Nanobody mutations against a phage tail protein, one at a time

Target, phage tail protein: MDWTPVIEWFGYRSGFHDAEVVSIDLRRRPEPSRISLHAWHMTSEVDEKGYFRLERHALVTFTFTDIVEQLLEEWNHQNVLMGLVITEVPEGYRMELDSTFGAGGYFIARNISVSVEAWRNP
Starting binder, a nanobody: QVQLQESGGGLVQAGGSLRLSCAASGSTSGLIAMGWYRQAPGKQREFVAISEPDFNYPAGSVKGRFTISRDNAKNTVYLQMNSLEPEDTAVYYCNVIIRGVSYWGQGTQVTVSA

Predicted complex (target, then binder):
């Protein structure tokens, strides 16, 4: 698992606390599947309305090669993470969606890669 | 609350070795990743290494010289720094990720003299 795109964008390995899962695009083999997040860096600064200032908004996309097992629970109109965990397993990599609201579960794939691009406001 | 206790910094001659430690205590349920960053005077903070639960990811610039390891029972991460060069002089910061949230240590100074 190569964290370089995340570290280059955020300046550290983000844990994706409060990130929103904005899409899950599951494809049958041989096409890759994708999970995309809206993520950001929360500063310790407080704006004029009393909210923490958010910076470096990104669309973070995880691309899965050859999903071998999955469980997706409670997909909803809003899906908010507590965090996101990737571990190495015999089959490849396991991603766990540690949910606060909405979508949770896990995906096991032979490979997981990540890309990061600027978040586009609607 | 999460507390990070860093130790092991100091002054060393070029070619020498140091071992940094960072112990996490307090509300550590859900600890995922532990790692190290460094900041030299007048430079931006840079990534050094991170230890995920089952794999390590060192920066290319320190690969082969620095080794990250962790003791999960003690919630402690280590950075073994070998073949130190003056360019390694920096404040080294511990970073931990607990339930998706990043926490940072106060930093420990490493100084490598020629």
């Amino acid at each position: 698992m190569d964290w370089t795109p995340v570290i280059e964008w955020f300046g550290y390995r983000s844990g994706f606390h409060d990130a929103e899962v904005v899409s899950i695009d599951l494809r049958r083999r041989p096409e890759p599947s994708r999970i995309s997040l809206h993520a950001w860096h929360m500063t310790s600064e407080v704006d004029e309305k009393g909210y923490f200032r958010l910076e470096r908004h990104a669309l973070v996309t995880f691309t899965f090669t050859d999903i071998v097992e999955q469980l997706l629970e409670e997909w909803n109109h809003q899906n908010v993470l507590m965090g996101l965990v990737i571990t190495e397993v015999p089959e490849g990599y396991r991603m766990e969606l540690d949910s606060t609201f909405g979508a949770g579960g896990y995906f096991i794939a032979r490979n997981i890669s990540v890309s990061v691009e600027a978040w586009r406001n609607p | 609350q999460v507390q990070l206790q860093e130790s092991g910094g100091g002054l060393v001659q070029a070619g020498g070795s140091l071992r940094l430690s960072c112990a996490a205590s307090g509300s550590t349920s859900g600890l995922i990743a532990m790692g190290w960053y460094r900041q030299a005077p007048g430079k931006q903070r840079e990534f050094v290494a991170i230890s995920e639960p089952d794999f390590n990811y060192p920066a290319g610039s320190v690969k082969g010289r620095f080794t990250i390891s962790r003791d999960n029972a003690k919630n402690t991460v280590y950075l073994q720094m070998n073949s130190l060069e003056p360019e390694d002089t920096a404040v080294y910061y511990c970073n931990v990720i607990i339930r998706g949230v990043s926490y940072w240590g106060q930093g420990t100074q490493v100084t490598v003299s020629a």
Every structure and every binding outcome below is computed from predicted models, and nothing here has been measured.

1. Q: I'd be much obliged if you could tell me whether E52->Q improves the predicted affinity of this binder for the target. The reference, for now the starting binder, is numbered straight along its chain. Its E52, in CDR2, sits against target W3, hydrogen-bonds to it, and forms a salt bridge with target R13.
A: No, predicted affinity drops sharply, and the reference stays. The mutant settles in a different pose, where the Q52 side chain hydrogen-bonds to the backbone of R13 and W3 is no longer touched. A likely reason is charge: glutamine is neutral and cannot form a salt bridge with R13.

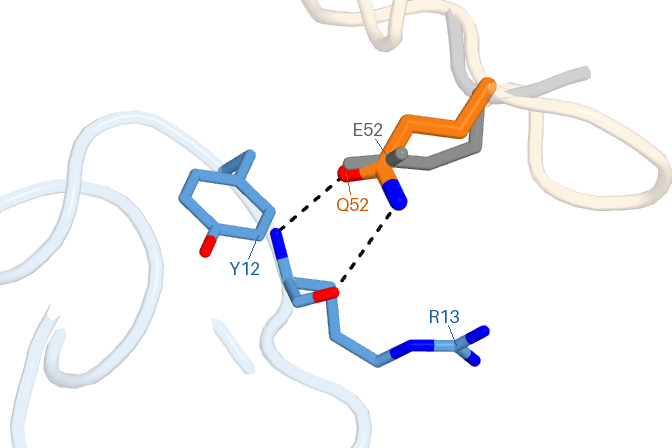
E52->Q with target Y12 and R13, the old binder laid onto the new pose; old side chain gray, new one orange, target residues blue. Throughout, dashed lines are the polar contacts of just the one model drawn; the discussion ignores those that don't recur across predictions.

2. Q: Would it be possible for you to tell me how predicted binding shifts, if at all, with the F55->L variant? In the reference, F55 in CDR2 lies against target M1, I86 and E88.
A: It shifts downward, clearly though not drastically, so the reference stays. L55 keeps only M1 and loses I86 and E88. Leucine is smaller and lacks the aromatic ring, so it probably covers less of this patch.

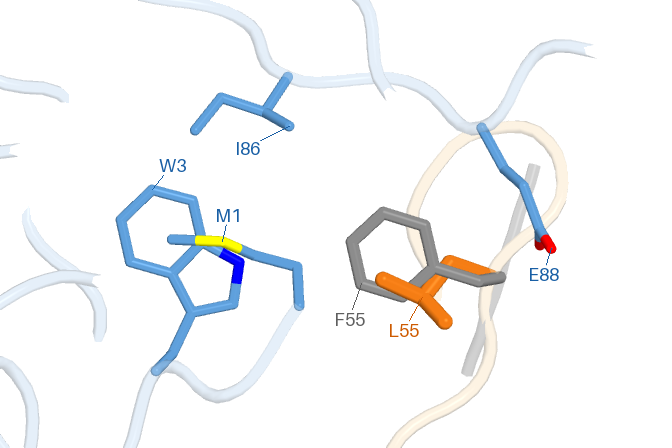
F55->L with target M1, W3, I86 and E88.

3. Q: Verdict on R99->Q? In the reference, R99 in CDR3 rests on target M82, and its backbone hydrogen-bonds to target H17.
A: Detrimental, by a wide margin in the predictions, and the reference stays. The model finds no placement it can trust for this mutant, so its contacts can't be read. Glutamine is shorter than arginine and carries no charge, and either loss may matter.

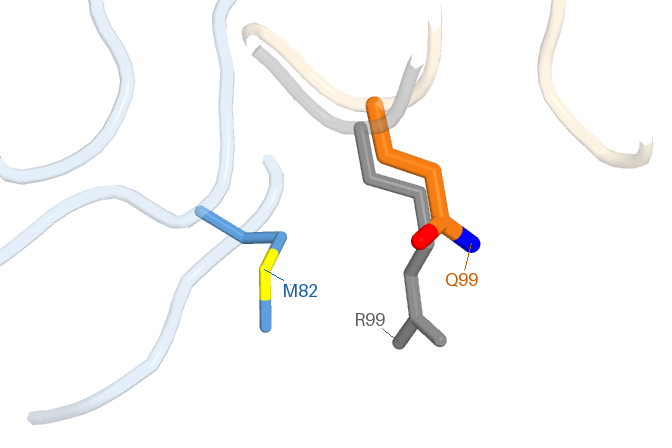
R99->Q with target M82.

4. Q: Is predicted binding to the target preserved in the R99->V variant? The starting point is the same R99, with its side chain on target M82 and its backbone bonded to H17.
A: No, it's strongly reduced, and the reference stays. Again the modelled pose is too uncertain to give reliable contacts. Valine is greasy, which might seem to suit M82, but it is much shorter than arginine and uncharged, which probably counts against it.

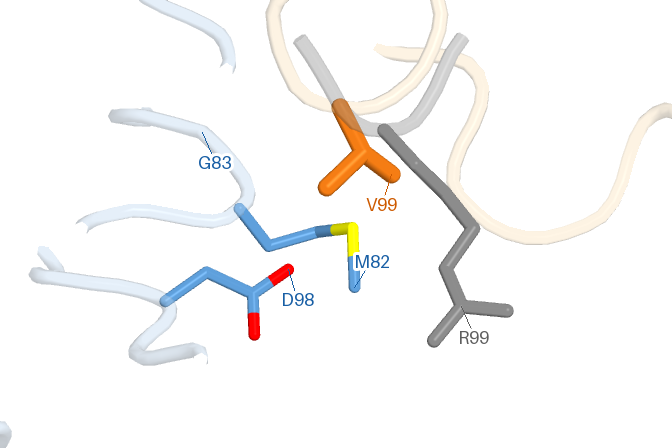
R99->V with target M82, G83 and D98, the variant laid onto the earlier design's pose.

5. Q: Identify the impact of R99->A on the predicted binding strength of this binder. This mutation trims the R99 side chain, which lies on target M82, to a single methyl group.
A: Predicted binding strength decreases greatly, and the reference stays. Yet A99 still meets M82, and its backbone still hydrogen-bonds to H17, so the listed contacts don't explain the fall. What alanine shares with glutamine and valine is the absence of arginine's length and positive charge, which is the likeliest common thread.

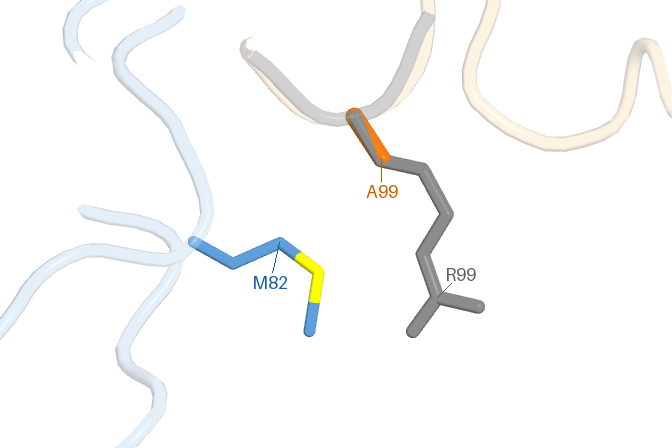
R99->A with target M82.

6. Q: I'd be much obliged if you could tell me whether L31->I improves the predicted affinity of this binder. L31, in CDR1, has no steady contact with the target in the reference.
A: No, predicted affinity drops clearly, and the reference stays. I31 makes no steady contact either. The changes are elsewhere: the D54 side chain gains a hydrogen bond to the backbone of target E88, while E52 loses its packing against W3, P53 loses T87 and Y57 loses D2. Isoleucine has leucine's size but a different shape, so the effect may be an indirect one through the loops; the contacts don't show how.

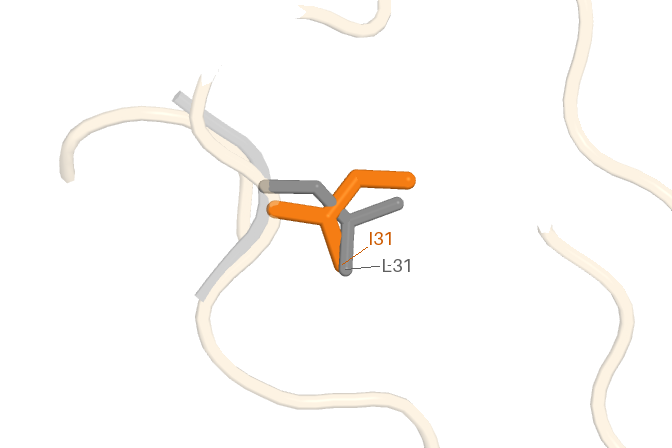
L31->I, with no target residue close enough to be drawn.

7. Q: Would it be possible for you to tell me how predicted binding shifts, if at all, with the A33->S variant? A33, in CDR1, makes only marginal contact with target R13 in the reference.
A: It doesn't shift appreciably, and the reference stays. S33 is just as marginal against R13. Around it, D54 gains a side-chain hydrogen bond to the backbone of E88, while E52 loses its hydrogen bond to W3, P53 loses T87 and Y57 loses D2. Serine is only slightly larger than alanine, and these gains and losses may roughly cancel.

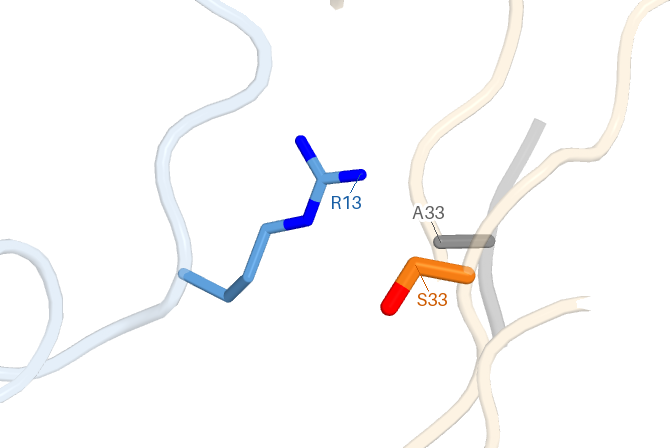
A33->S with target R13.

8. Q: Verdict on D54->N? In the reference, D54 in CDR2 sits against target E88, one acidic residue beside another.
A: Beneficial, and by a large predicted margin, so this mutant becomes the new reference. N54 stays against E88, and its side chain now hydrogen-bonds to the E88 backbone. Next door, P53 gains a backbone-to-backbone hydrogen bond with E88. Asparagine is close to aspartate in size but neutral, so the likely gain is relief from the repulsion between two negative charges.

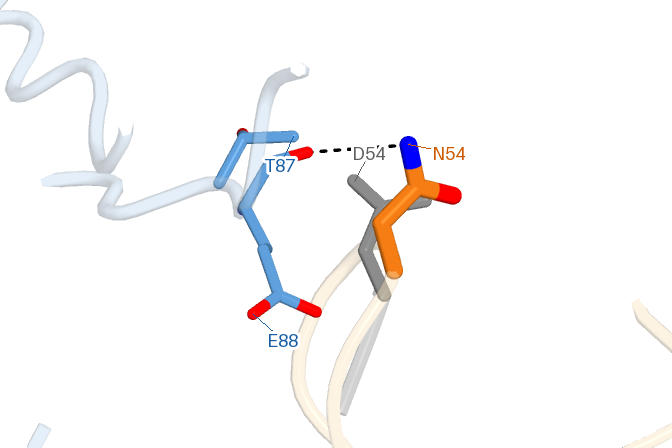
D54->N with target T87 and E88.

9. Q: Is predicted binding to the target preserved in the F55->L variant, now that the reference carries N54? Here F55 touches more than it did in the starting binder: target M1, I86, T87, E88 and Y93.
A: No, it's strongly reduced, and the N54 reference stays. L55 keeps only M1, and the hydrogen bonds from P53 and N54 to E88 disappear, along with N54's packing there. The smaller, non-aromatic side chain probably leaves the patch poorly covered, and this reference has more contacts to lose than the starting binder had.

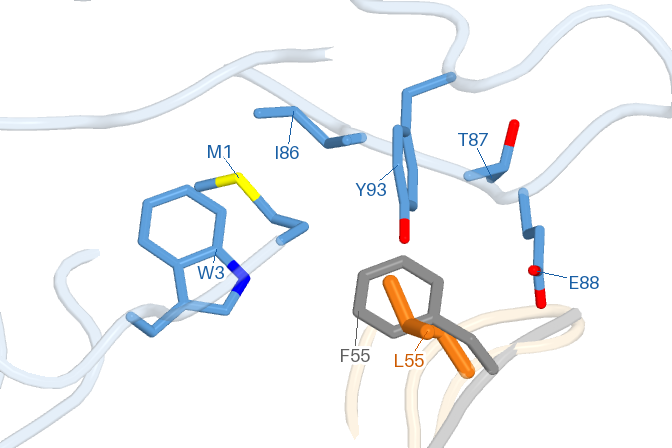
F55->L in the N54 background, with target M1, W3, I86, T87, E88 and Y93.

10. Q: Identify the impact of N54->V on the predicted binding strength of this binder. In the reference, N54 lies against target E88 and its side chain hydrogen-bonds to the E88 backbone.
A: Predicted binding strength decreases greatly, and the reference stays. V54 still touches E88 but makes no hydrogen bond. P53 also loses T87 and its backbone bond with E88, and F55 loses M1. Valine is neutral like asparagine, but its side chain cannot hydrogen-bond, so being uncharged is apparently not enough here.

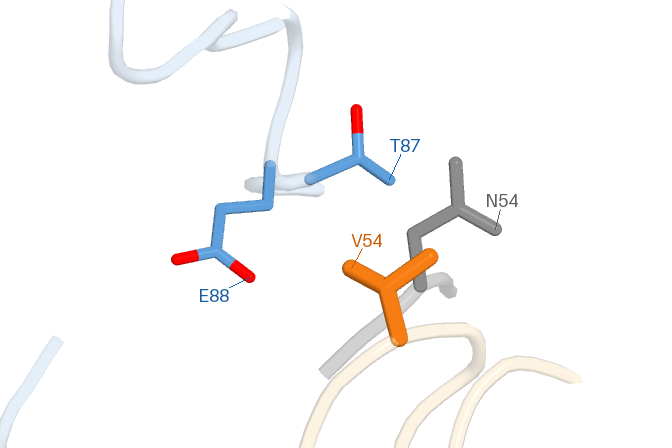
N54->V with target T87 and E88.

11. Q: I'd be much obliged if you could tell me whether I50->S improves the predicted affinity of this binder. I50, in CDR2, packs against target R13 in the reference.
A: No, predicted affinity drops sharply, and the reference stays. The mutant takes up a different pose, in which the S50 side chain hydrogen-bonds to the backbone of target G11 and the R13 contact is gone. Serine is small and polar, so it probably can't replace the greasy bulk of isoleucine.

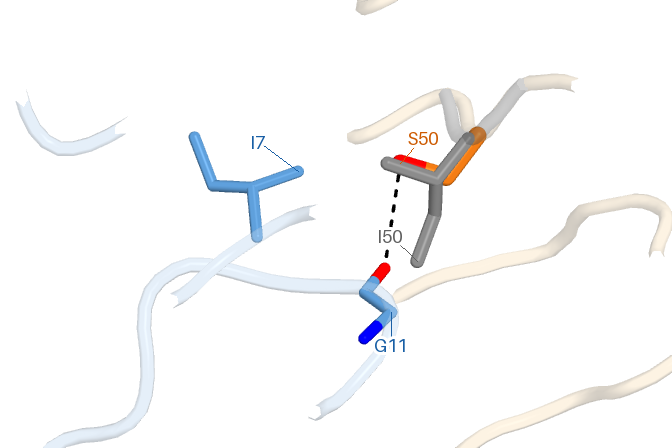
I50->S with target I7 and G11, the old binder laid onto the new pose.

12. Q: Would it be possible for you to tell me how predicted binding shifts, if at all, with the G100->A variant? G100, in CDR3, has no side chain, and its backbone hydrogen-bonds to the backbone of target H17.
A: It shifts downward, and steeply, so the reference stays. No trustworthy pose emerges, so the fate of the H17 bond is unknown. The mutation adds just one methyl group, which suggests that there is little room here for any side chain.

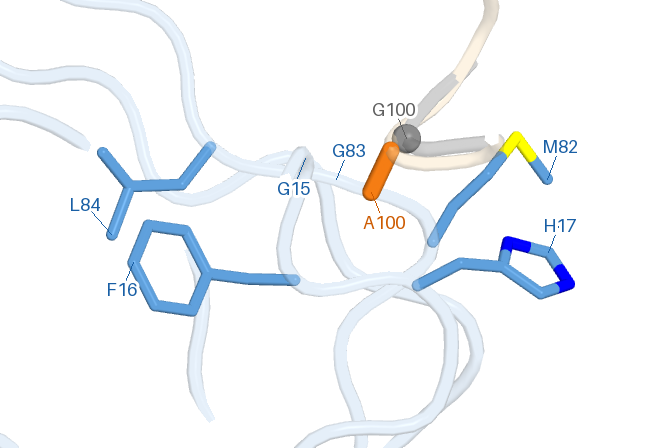
G100->A with target G15, F16, H17, M82, G83 and L84, the variant laid onto the earlier design's pose.

13. Q: Verdict on F55->N? As before, F55 in the reference spans target M1, I86, T87, E88 and Y93.
A: Detrimental, with a large predicted loss, and the reference stays. The N55 side chain hydrogen-bonds to the backbone of M1, and R99 gains a salt bridge with target D98. Against that, F55's broad packing is gone, P53 loses its backbone bond with E88, and N54 no longer packs there. A small polar side chain probably can't do the work of a large aromatic one.

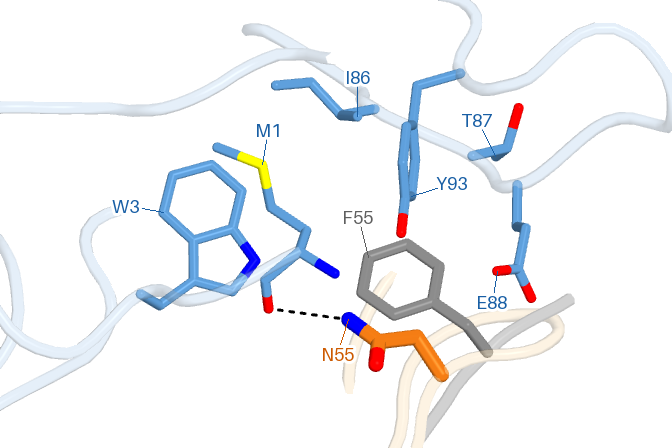
F55->N with target M1, W3, I86, T87, E88 and Y93.

14. Q: Is predicted binding to the target preserved in the I97->V variant? I97, in CDR3, packs against target R13 and G15 in the reference.
A: No, it's strongly reduced, and the reference stays. V97 loses both neighbors and only grazes target G11. In CDR2, P53 loses T87 and its backbone bond with E88, and N54 loses its packing on E88. Valine is just as greasy but one carbon smaller, so it may simply fall short.

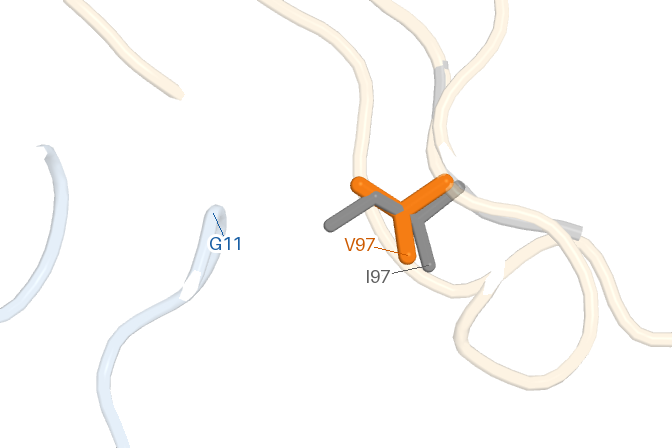
I97->V with target G11, the old binder laid onto the new pose.

15. Q: Identify the impact of S102->N on the predicted binding strength of this binder. S102, in CDR3, packs against target Y12 in the reference.
A: Predicted binding strength increases clearly, and this mutant, carrying N54 and N102, becomes the new reference. N102 keeps Y12, and its side chain adds hydrogen bonds to the backbone of target R13 and G15. Asparagine is longer than serine and has a polar amide, which probably lets it reach them.

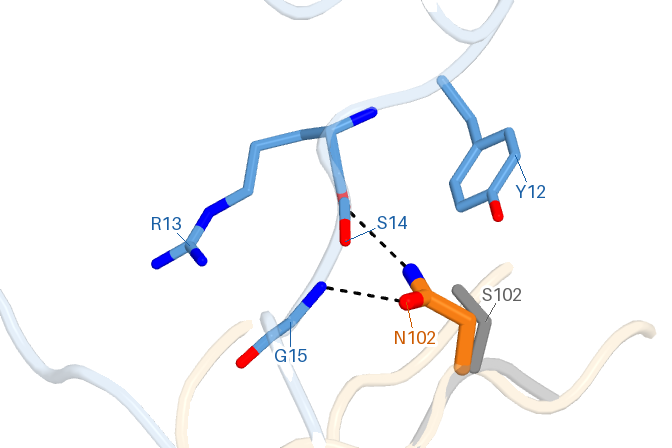
S102->N with target Y12, R13, S14 and G15.

16. Q: I'd be much obliged if you could tell me whether I97->R improves the predicted affinity of this binder. In the new reference, I97 still packs against target R13 and G15.
A: No, predicted affinity drops sharply, and the reference stays. The modelled pose is too uncertain to read contacts from. Arginine is bulkier than isoleucine and brings a positive charge close to R13, which is also positive, so repulsion is a plausible cause.

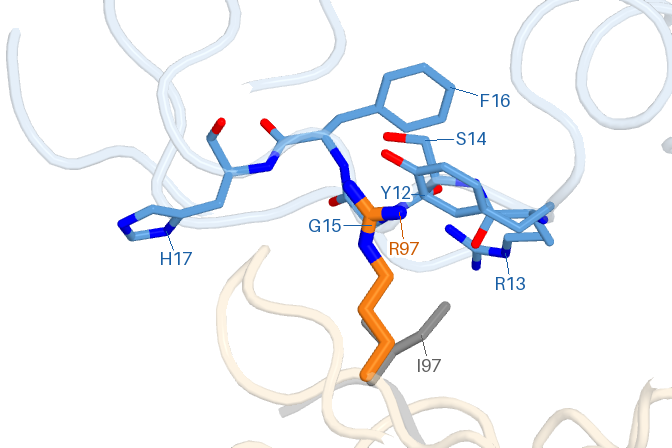
I97->R with target Y12, R13, S14, G15, F16 and H17, the variant laid onto the earlier design's pose.

17. Q: Would it be possible for you to tell me how predicted binding shifts, if at all, with the G100->L variant? G100 still offers only its backbone, bonded to the backbone of target H17.
A: It shifts far downward, and the reference stays. Once more there is no reliable pose to examine. Leucine is much larger than glycine, so crowding is the likely problem, in line with the result for alanine.

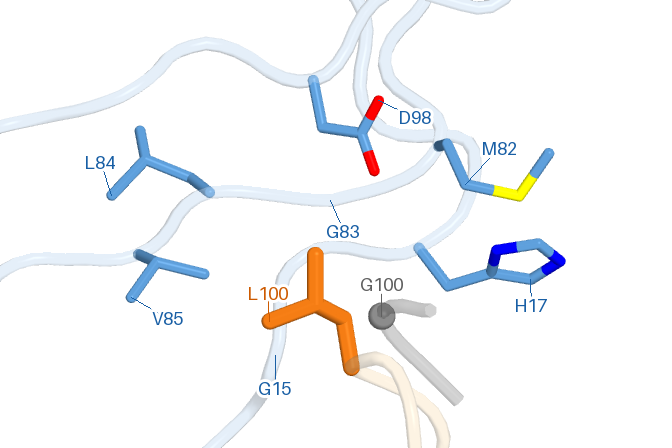
G100->L with target G15, H17, M82, G83, L84, V85 and D98.

The overall best is therefore the mutant with D54->N and S102->N, predicted to bind far better than the starting binder.
Final binder: QVQLQESGGGLVQAGGSLRLSCAASGSTSGLIAMGWYRQAPGKQREFVAISEPNFNYPAGSVKGRFTISRDNAKNTVYLQMNSLEPEDTAVYYCNVIIRGVNYWGQGTQVTVSA

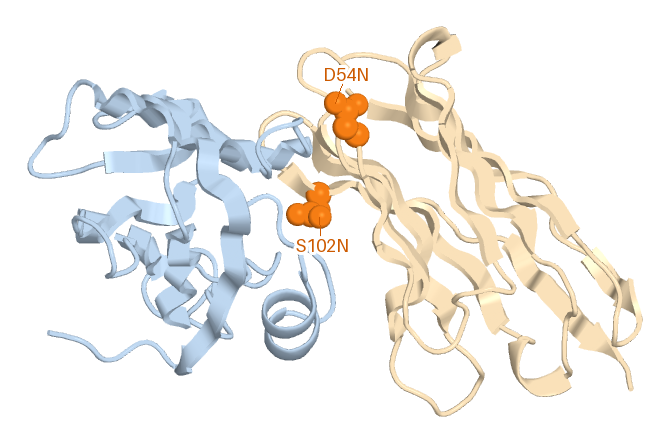
The whole final complex, target pale blue and binder pale orange, with the mutated side chains at 54 and 102 as orange spheres.

What does this target want from a binder? Around target E88, the predictions favor a neutral side chain that can hydrogen-bond at binder position 54: asparagine does better than both aspartate and valine. Beside it, position 55 favors a large aromatic, since leucine and asparagine both lose ground. Around target R13, they favor an acid at 52 and greasy bulk at 50, each judged from one mutation, and isoleucine at 97, where valine and arginine both fail. Position 102 favors asparagine, which bonds to the target's backbone.

In CDR3, keep arginine at 99, although its visible contacts don't fully explain its value, and glycine at 100, where even a methyl group is predicted to cost a lot. Avoid an acid facing E88, extra positive charge near R13, and small replacements for the large side chains at 50 and 55. Residues away from the contact surface deserve care too, as L31 shows. Y57, which touches target D2, W3, T4 and I7, also looks important in the model, but no mutation tested it.